The binder covers a patch of the 14 kDa phosphohistidine phosphatase built largely from loops rich in tyrosine, with an exposed methionine among them. A helix bearing aspartates borders the patch, and a lysine reaches into it from a strand.

The target's sequence is: MTAADLPQIPDVDIDSDGVFKYVLIRVHAVPPSGAPAGESKEIVRGYKWAEYHADIYDKVSAEMQKKGYDCECLGGGRISHQSQDKKIHVYGYSMGYGRAQHSISTEKIKARYPDYEVTWADDGY

The starting design, a minibinder of 64 residues, is: LTETDSKRLIEMILEPWELAARAATERRTGRPLSPEDKAGIAAEGQRLLPILEAIFQAIREAEQ

Predicted starting complex, target first:
Amino acid sequence: MTAADLPQIPDVDIDSDGVFKYVLIRVHAVPPSGAPAGESKEIVRGYKWAEYHADIYDKVSAEMQKKGYDCECLGGGRISHQSQDKKIHVYGYSMGYGRAQHSISTEKIKARYPDYEVTWADDGY
Amino acid sequence: LTETDSKRLIEMILEPWELAARAATERRTGRPLSPEDKAGIAAEGQRLLPILEAIFQAIREAEQ
């Protein structure tokens, strides 16, 4: 039910074009009772509709719970996605959740957008 | 009040506060923010954070 389905969860789902908030989320497969701890992975989620980082986390964690996963927000920031220039920039932080480790987020984004210039910075807002 | 609600409320409070603090500093100095100004404003926000978290935790405990 849970661990075997973990690869089917996209590593990255972000809106195109614009500047929007994003969160880095650790998704935990919940093992059957008495089994060893399940697998986990980090996913990147960022959407223009989100006014707050918690809006993204609330929606995504609820979706994961319905599939039998637990989640932990590892922080957030902002993404600037310029699809015409094939550039993505990951920066900033979440006031409530802290700064995501943008190097992790960038690695996953590069895998999803292999022909893009993907950069990150810790500063910004 | 959930933990997620608390995180949303913290952002609702501190984002406009930081924007206002930045604008006030620029008005007072007449110049763009220096790196030191930005660091000082951010440090003030970080000092406010545990206070807000304690308040929201107390509310959550009272609701149980």
């Amino acid at each position: 039910m849970t661990a075997a389905d973990l690869p089917q969860i996209p590593d990255v789902d972000i809106d195109s074009d614009g500047v929007f908030k994003y969160v880095l989320i650790r998704v935990h497969a919940v093992p059957p009772s008495g089994a060893p701890a399940g697998e986990s992975k980090e996913i990147v989620r960022g959407y223009k509709w989100a006014e707050y980082h918690a809006d993204i986390y609330d929606k995504v964690s609820a979706e994961m719970q319905k599939k039998g996963y637990d989640c932990e927000c590892l922080g957030g920031g902002r993404i600037s996605h310029q699809s015409q220039d094939k550039k993505i920039h990951v920066y900033g932080y979440s006031m409530g959740y802290g700064r995501a480790q943008h190097s992790i987020s960038t690695e996953k984004i590069k895998a999803r957008y292999p022909d893009y210039e993907v950069t990150w910075a810790d500063d910004g807002y | 009040l959930t933990e997620t609600d608390s995180k949303r409320l913290i952002e609702m409070i501190l984002e406009p506060w930081e924007l206002a603090a930045r604008a006030a500093t620029e008005r007072r100095t007449g110049r763009p923010l220096s790196p030191e100004d930005k660091a000082g404003i951010a440090a003030e926000g970080q000092r406010l954070l545990p206070i807000l978290e304690a308040i929201f935790q107390a509310i959550r405990e009272a609701e149980q």

All structures here are computed, and every effect on binding is a judgement drawn from the modelled interface, not a measurement.

At the start, the binder meets the target through its first helix, from T4 to L19. Each round makes one or more changes to the best design so far, called the reference. Changes always belong to the binder.

## Round 1: position 43

What does A43R, in the second helix, do to the design? Predicted binding stays about the same. Neither the alanine nor the arginine keeps up any contact with the target, so the added length and charge probably have nothing to act on. The starting design remains the reference.

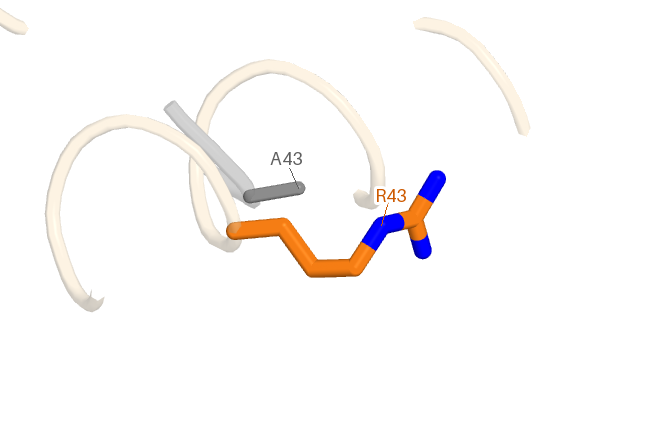
A43R, with the old side chain in gray and the new in orange; target residues, blue in the close-ups, are too distant to appear here. In every panel, a dashed line is a polar contact in that particular model; the text counts only contacts that most of the models share.

## Round 2: position 8

And what of R8H, in the first helix? It comes out far behind in the prediction. R8 lies against the target's Y52 and A54 and forms salt bridges with its D55 and D58, whereas the variant cannot be placed reliably on the target. Histidine is shorter and mostly uncharged at neutral pH, so it is likely a poor partner for those aspartates.

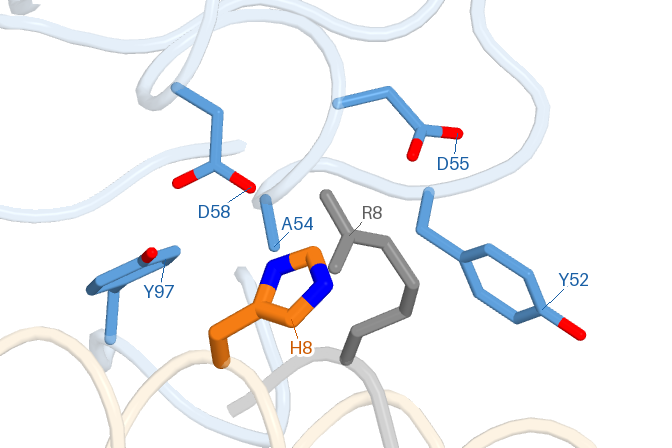
R8H beside target residues Y52, A54, D55 and D58.

## Round 3: positions 8, 10 and 18

How do R8E, I10K and E18L fare together? Predicted binding is weaker. In the reference, R8 pairs with the target's aspartates, I10 touches target M95, and E18 hydrogen-bonds to target Y93 while resting against M95 and Y125. The variant's placement is uncertain. A glutamate facing aspartates could well be repelled, but the loss cannot be assigned to any one change.

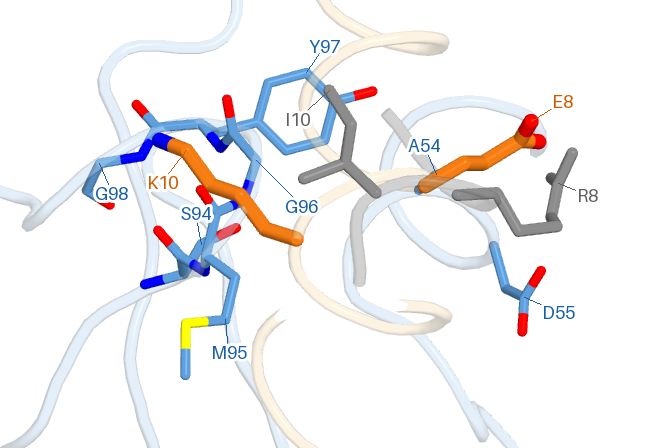
R8E and I10K, laid onto the reference pose, near target A54, D55, M95 and Y97.

## Round 4: positions 12, 15 and 18

What follows from M12L, E15D and E18K? The design falls far behind in the prediction, with no dependable bound arrangement. Beforehand, M12 leans on target Y52, and E15 forms a salt bridge with target K21 while touching M95 and Y125. Aspartate keeps the charge but may not reach the lysine. The charge reversal at 18 and the branched leucine at 12 could contribute too.

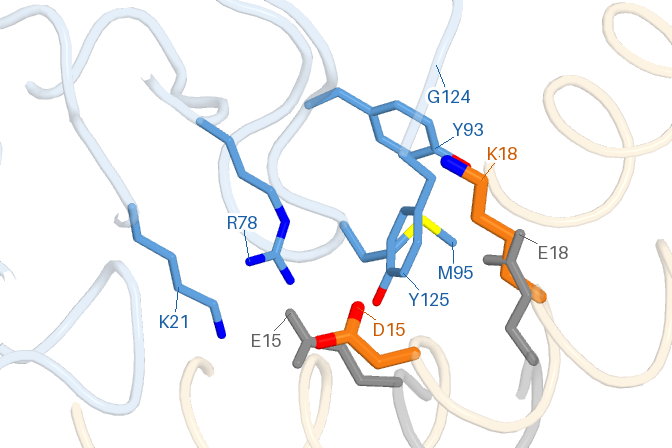
E15D and E18K with target K21, R78, Y93, M95 and Y125.

## Round 5: position 11

Taken alone, what does E11S do? It makes predicted binding much weaker. E11 forms a salt bridge with target K21, fits against Y52 and H53, and hydrogen-bonds to both the side chain and the backbone of H53. With serine, the binder has no clear seat. Serine can form hydrogen bonds, but it presumably lacks the reach and charge to join these partners.

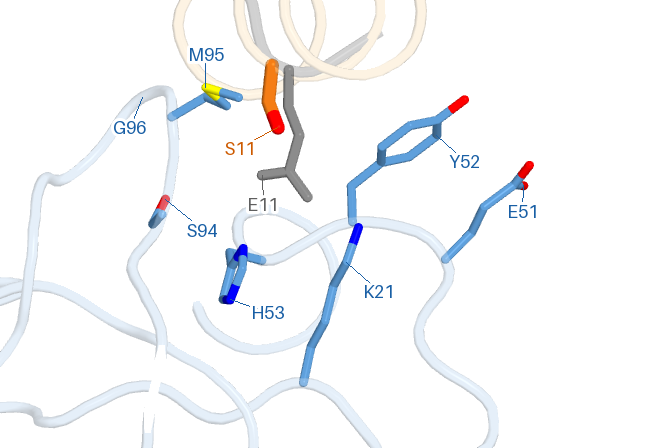
E11S, overlaid on the reference pose, among target K21, Y52, H53 and M95.

## Round 6: position 11

Where does a larger, nonpolar side chain, E11L, leave the design? Far behind the reference in the prediction, and without a trustworthy placement. Leucine has roughly the bulk of glutamate, yet its side chain can neither pair with target K21 nor hydrogen-bond to H53. This suggests that filling the space is not enough and that the polar contacts matter.

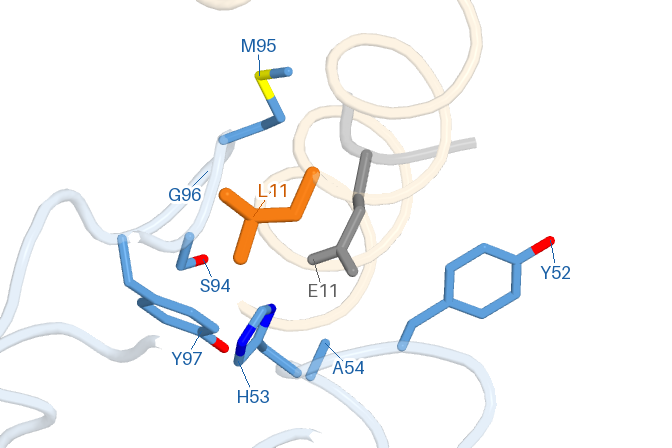
E11L, set onto the reference pose, near target Y52, H53 and M95.

## Round 7: positions 8, 10 and 15

What happens with R8M, I10S and E15K? Predicted binding is much weaker, and the new contacts cannot be read with confidence. Methionine lacks the charge that R8 offers target D55 and D58, and serine has less surface than I10 to lay against target M95. Lysine at 15 would face target K21 with a like charge. Any of these might account for the loss.

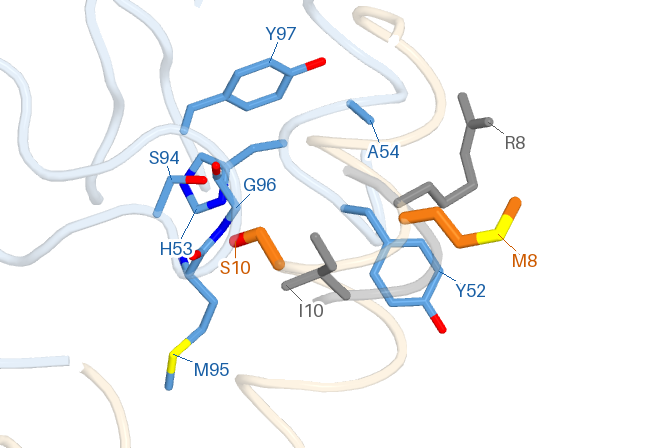
R8M and I10S, laid onto the reference pose, with target Y52, A54, M95 and Y97.

## Round 8: position 45

How does the design respond to G45R, in the second helix? It comes out ahead in the prediction. The glycine has no lasting contact with the target, while the arginine hydrogen-bonds to target Y93 and lies against Y93 and M95. Elsewhere, binder E11 gains contact with target M95, and binder E15 gains a salt bridge with target R78.

Arginine's long stem and hydrogen-bonding tip seem to let the second helix join the interface, which the same residue at 43 does not do. G45R is carried forward in the new reference.

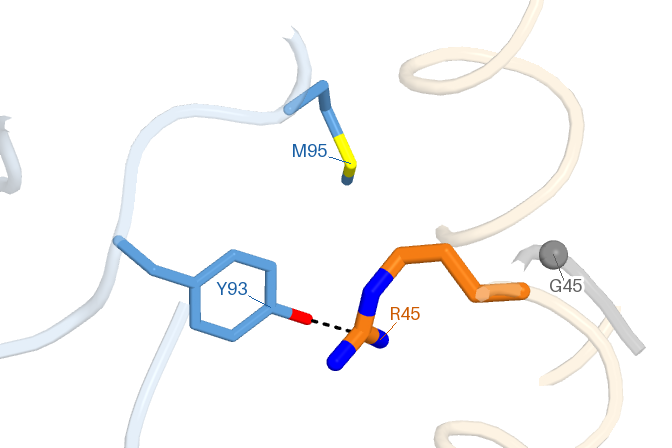
G45R beside target Y93 and M95.

## Round 9: positions 14, 15 and 45

What is the effect of L14R, E15D and R45Q? Predicted binding weakens sharply. In the reference, L14 rests on target M95, and E15 pairs with target K21 and R78 and hydrogen-bonds to Y125. No reliable pose emerges for the variant. It brings charge to a nonpolar contact and shortens the side chains at 15 and 45, all plausible costs that this round cannot separate.

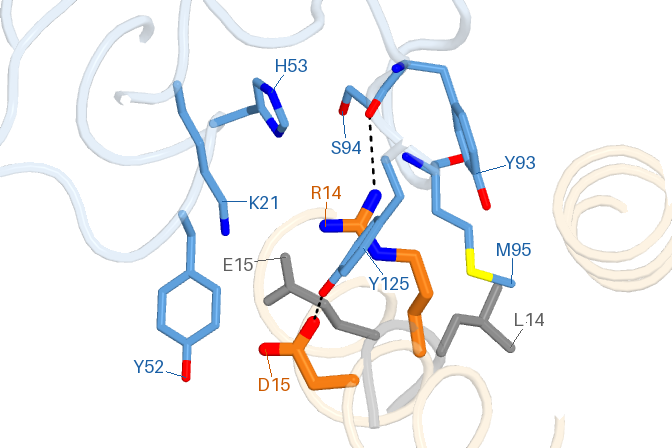
L14R and E15D with target K21, Y93, M95 and Y125.

## Round 10: positions 7, 11 and 15

Where do K7N, E11M and E15G take the design? They put it far behind in the prediction, with its position on the target unresolved. K7 ordinarily hydrogen-bonds to the backbone of target G96 and lies along G96 and Y97. Asparagine may be too short for that, while the other changes remove the acidic partners of target K21. Glycine can also loosen a helix.

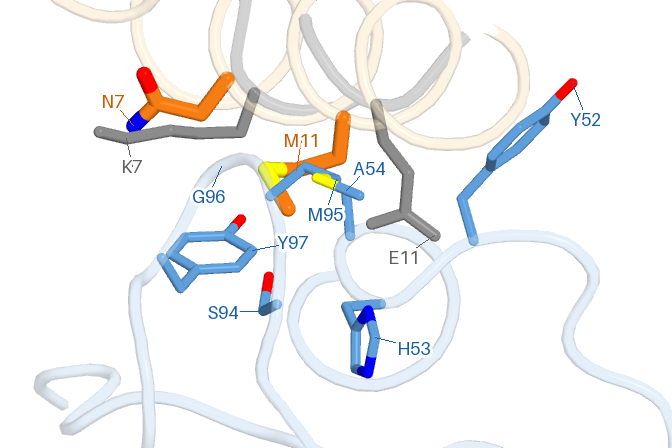
E11M and K7N, overlaid on the reference pose, near target Y52, H53, G96 and Y97.

## Round 11: positions 11, 14 and 45

How about E11I, L14I and R45N together? Much weaker binding is predicted, and the variant has no settled pose. The carboxylate that meets target K21 and H53 is gone, the side chain against target M95 changes shape, and asparagine may fall short of target Y93. Their separate shares in the loss are unknown.

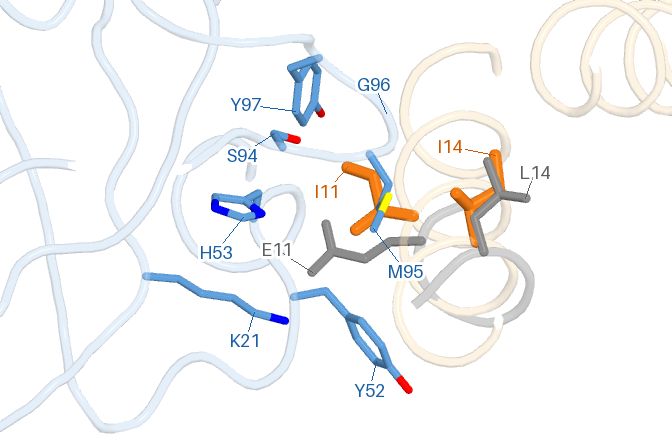
E11I and L14I, set onto the reference pose, with target K21, Y52, H53 and M95.

## Round 12: position 7

What does K7S do by itself? The variant lands far behind in the prediction and cannot be positioned with confidence. Lysine's long chain runs along target G96 and Y97, and it makes a hydrogen bond to the G96 backbone. Serine probably cannot span that gap. A residue can evidently matter a great deal in the model without forming a salt bridge.

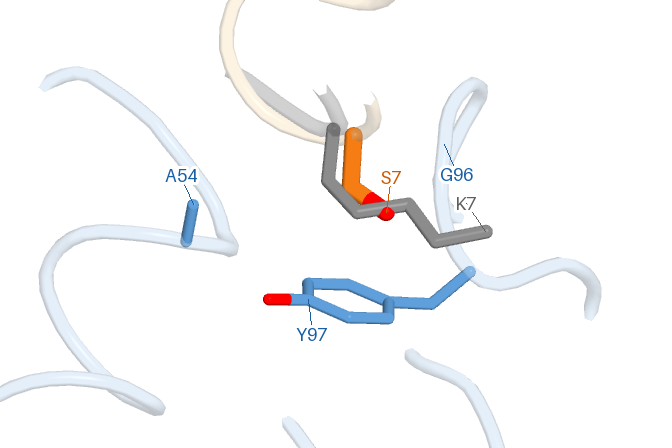
K7S beside target A54, G96 and Y97.

## Round 13: positions 4, 18 and 45

What comes of T4R, E18K and R45N? Predicted binding is far weaker. In the reference, T4 touches target D58, and both E18 and R45 hydrogen-bond to target Y93. An arginine near D58 might be expected to form a salt bridge, but there is no dependable pose to show one. Disturbance around Y93 is one possible cause of the loss.

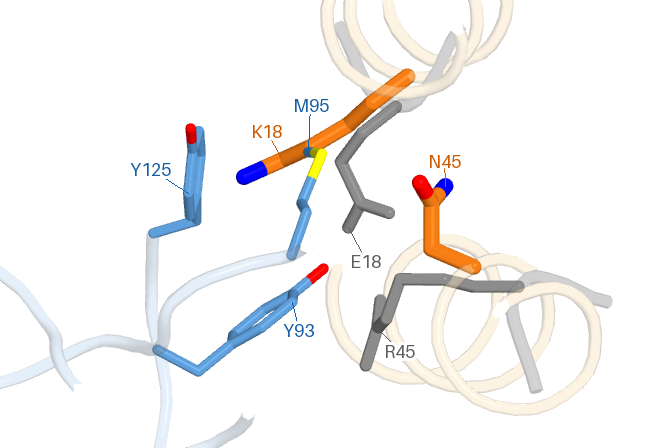
E18K and R45N with target Y93, M95 and Y125.

## Round 14: positions 8, 11 and 14

How does a design with R8A, E11M and L14V compare? It trails the reference by a wide margin in the prediction, and its contacts are uncertain. Alanine and methionine cannot make the salt bridges to target D55, D58 and K21, and valine has less reach toward target M95. The result agrees with the earlier single changes at 8 and 11, but says little about L14V itself.

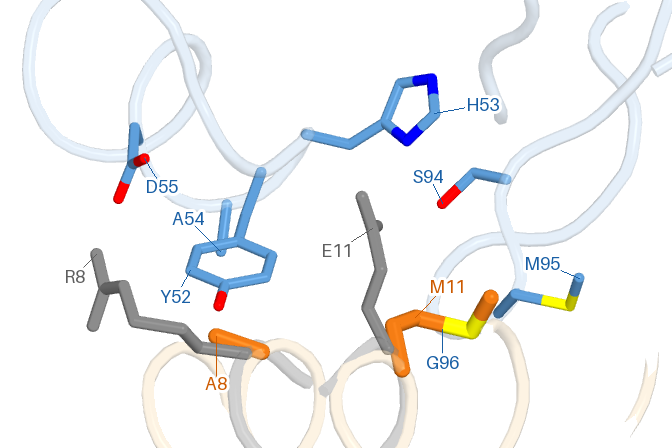
E11M and R8A, laid onto the reference pose, near target Y52, H53, D55 and M95.

## Round 15: position 11

What does E11I do with no other change? Predicted binding is much weaker, again with no secure placement. This change is therefore enough for a large loss even with binder L14 and R45 intact. Like serine and leucine, isoleucine lacks a carboxylate to link target K21 and H53, the likeliest common explanation.

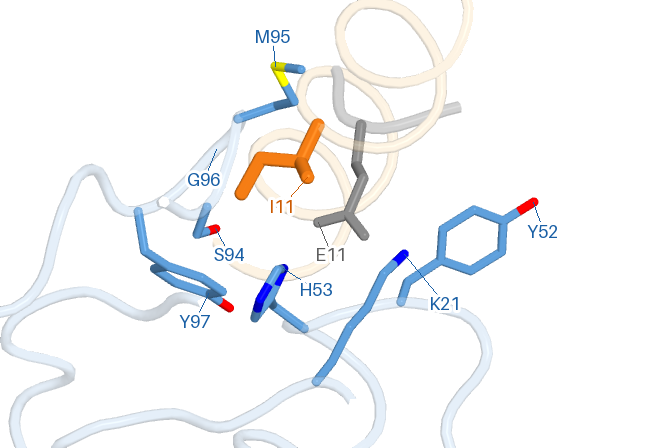
E11I, overlaid on the reference pose, among target K21, Y52, H53 and M95.

## Round 16: positions 4, 6 and 22

What results from T4V, S6A and R22Q? Predicted binding is stronger. T4 touches target D58, and the similarly shaped but nonpolar valine touches Y57 as well. Position 6 has no persistent target contact before or after. R22 only grazes target Y93 and Y125, and Q22 holds no stable contact.

Elsewhere, binder E15 gains contact with target M95 but loses its salt bridge to R78. Binder E11 no longer touches target M95, nor binder E18 target Y125. Better packing by valine and alanine's preference for helices may both help, though no change is tested alone. All three enter the reference.

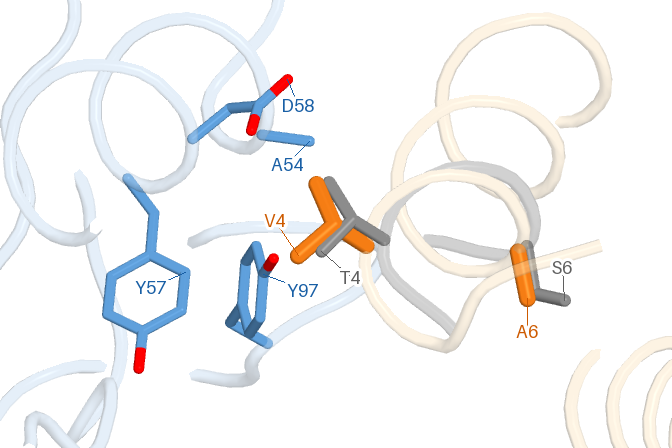
T4V and S6A with target A54, Y57, D58 and Y97.

## Round 17: position 18

What does E18Q do? It comes out ahead in the prediction and is kept. In the current reference E18 rests against target M95, and Q18 does the same, so the contacts do not explain the gain. Perhaps a neutral amide of similar size is easier to hold beside methionine than a charged group.

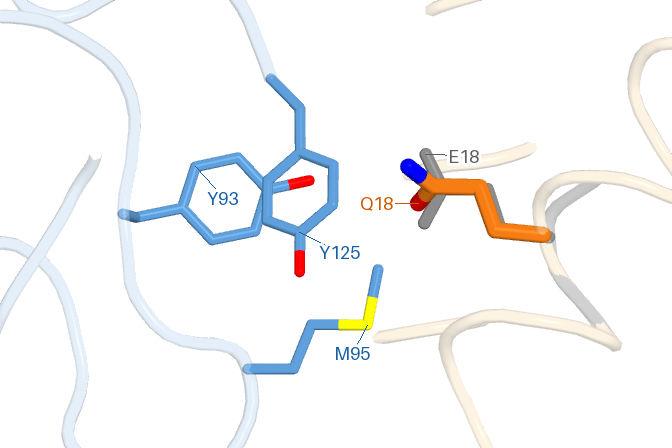
E18Q beside target Y93, M95 and Y125.

## The resulting design

The best design carries T4V, S6A, E18Q, R22Q and G45R. Its predicted binding is much stronger than that of the starting design, and its interface is modelled with confidence.

Its sequence is: LTEVDAKRLIEMILEPWQLAAQAATERRTGRPLSPEDKAGIAAERQRLLPILEAIFQAIREAEQ

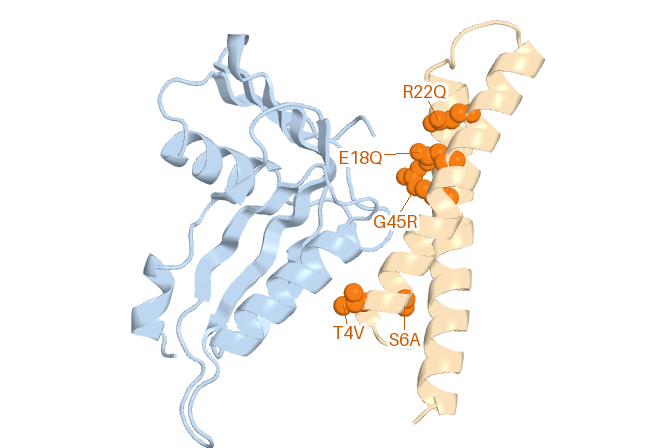
The whole final complex, with the target in pale blue, the binder in pale orange and the side chains that differ from the start as orange spheres.

## What does this target want from a binder?

The predictions favor a helix with long, charged side chains at three positions: K7 for the target's G96 and Y97, R8 for its D55 and D58, and E11 for its K21 and H53. Every single change tried at these positions brings a large predicted loss. Binder E15, which meets target K21 and Y125, also looks worth keeping, as do the nonpolar M12 against target Y52 and L14 against target M95, although these are changed only in combinations.

Around that core, the predictions favor arginine at 45 to reach target Y93 and M95 from the second helix, and glutamine over glutamate at 18. Valine at 4, against target Y57 and D58, is favored in company with binder A6 and Q22.

They argue against shortening the side chains at 7 and 8 or removing their charge, and against a small or nonpolar residue at 11. With less certainty, they also discourage reversing the charge at 8 or 15, shortening the side chain at 15 or 45, and placing lysine at 18.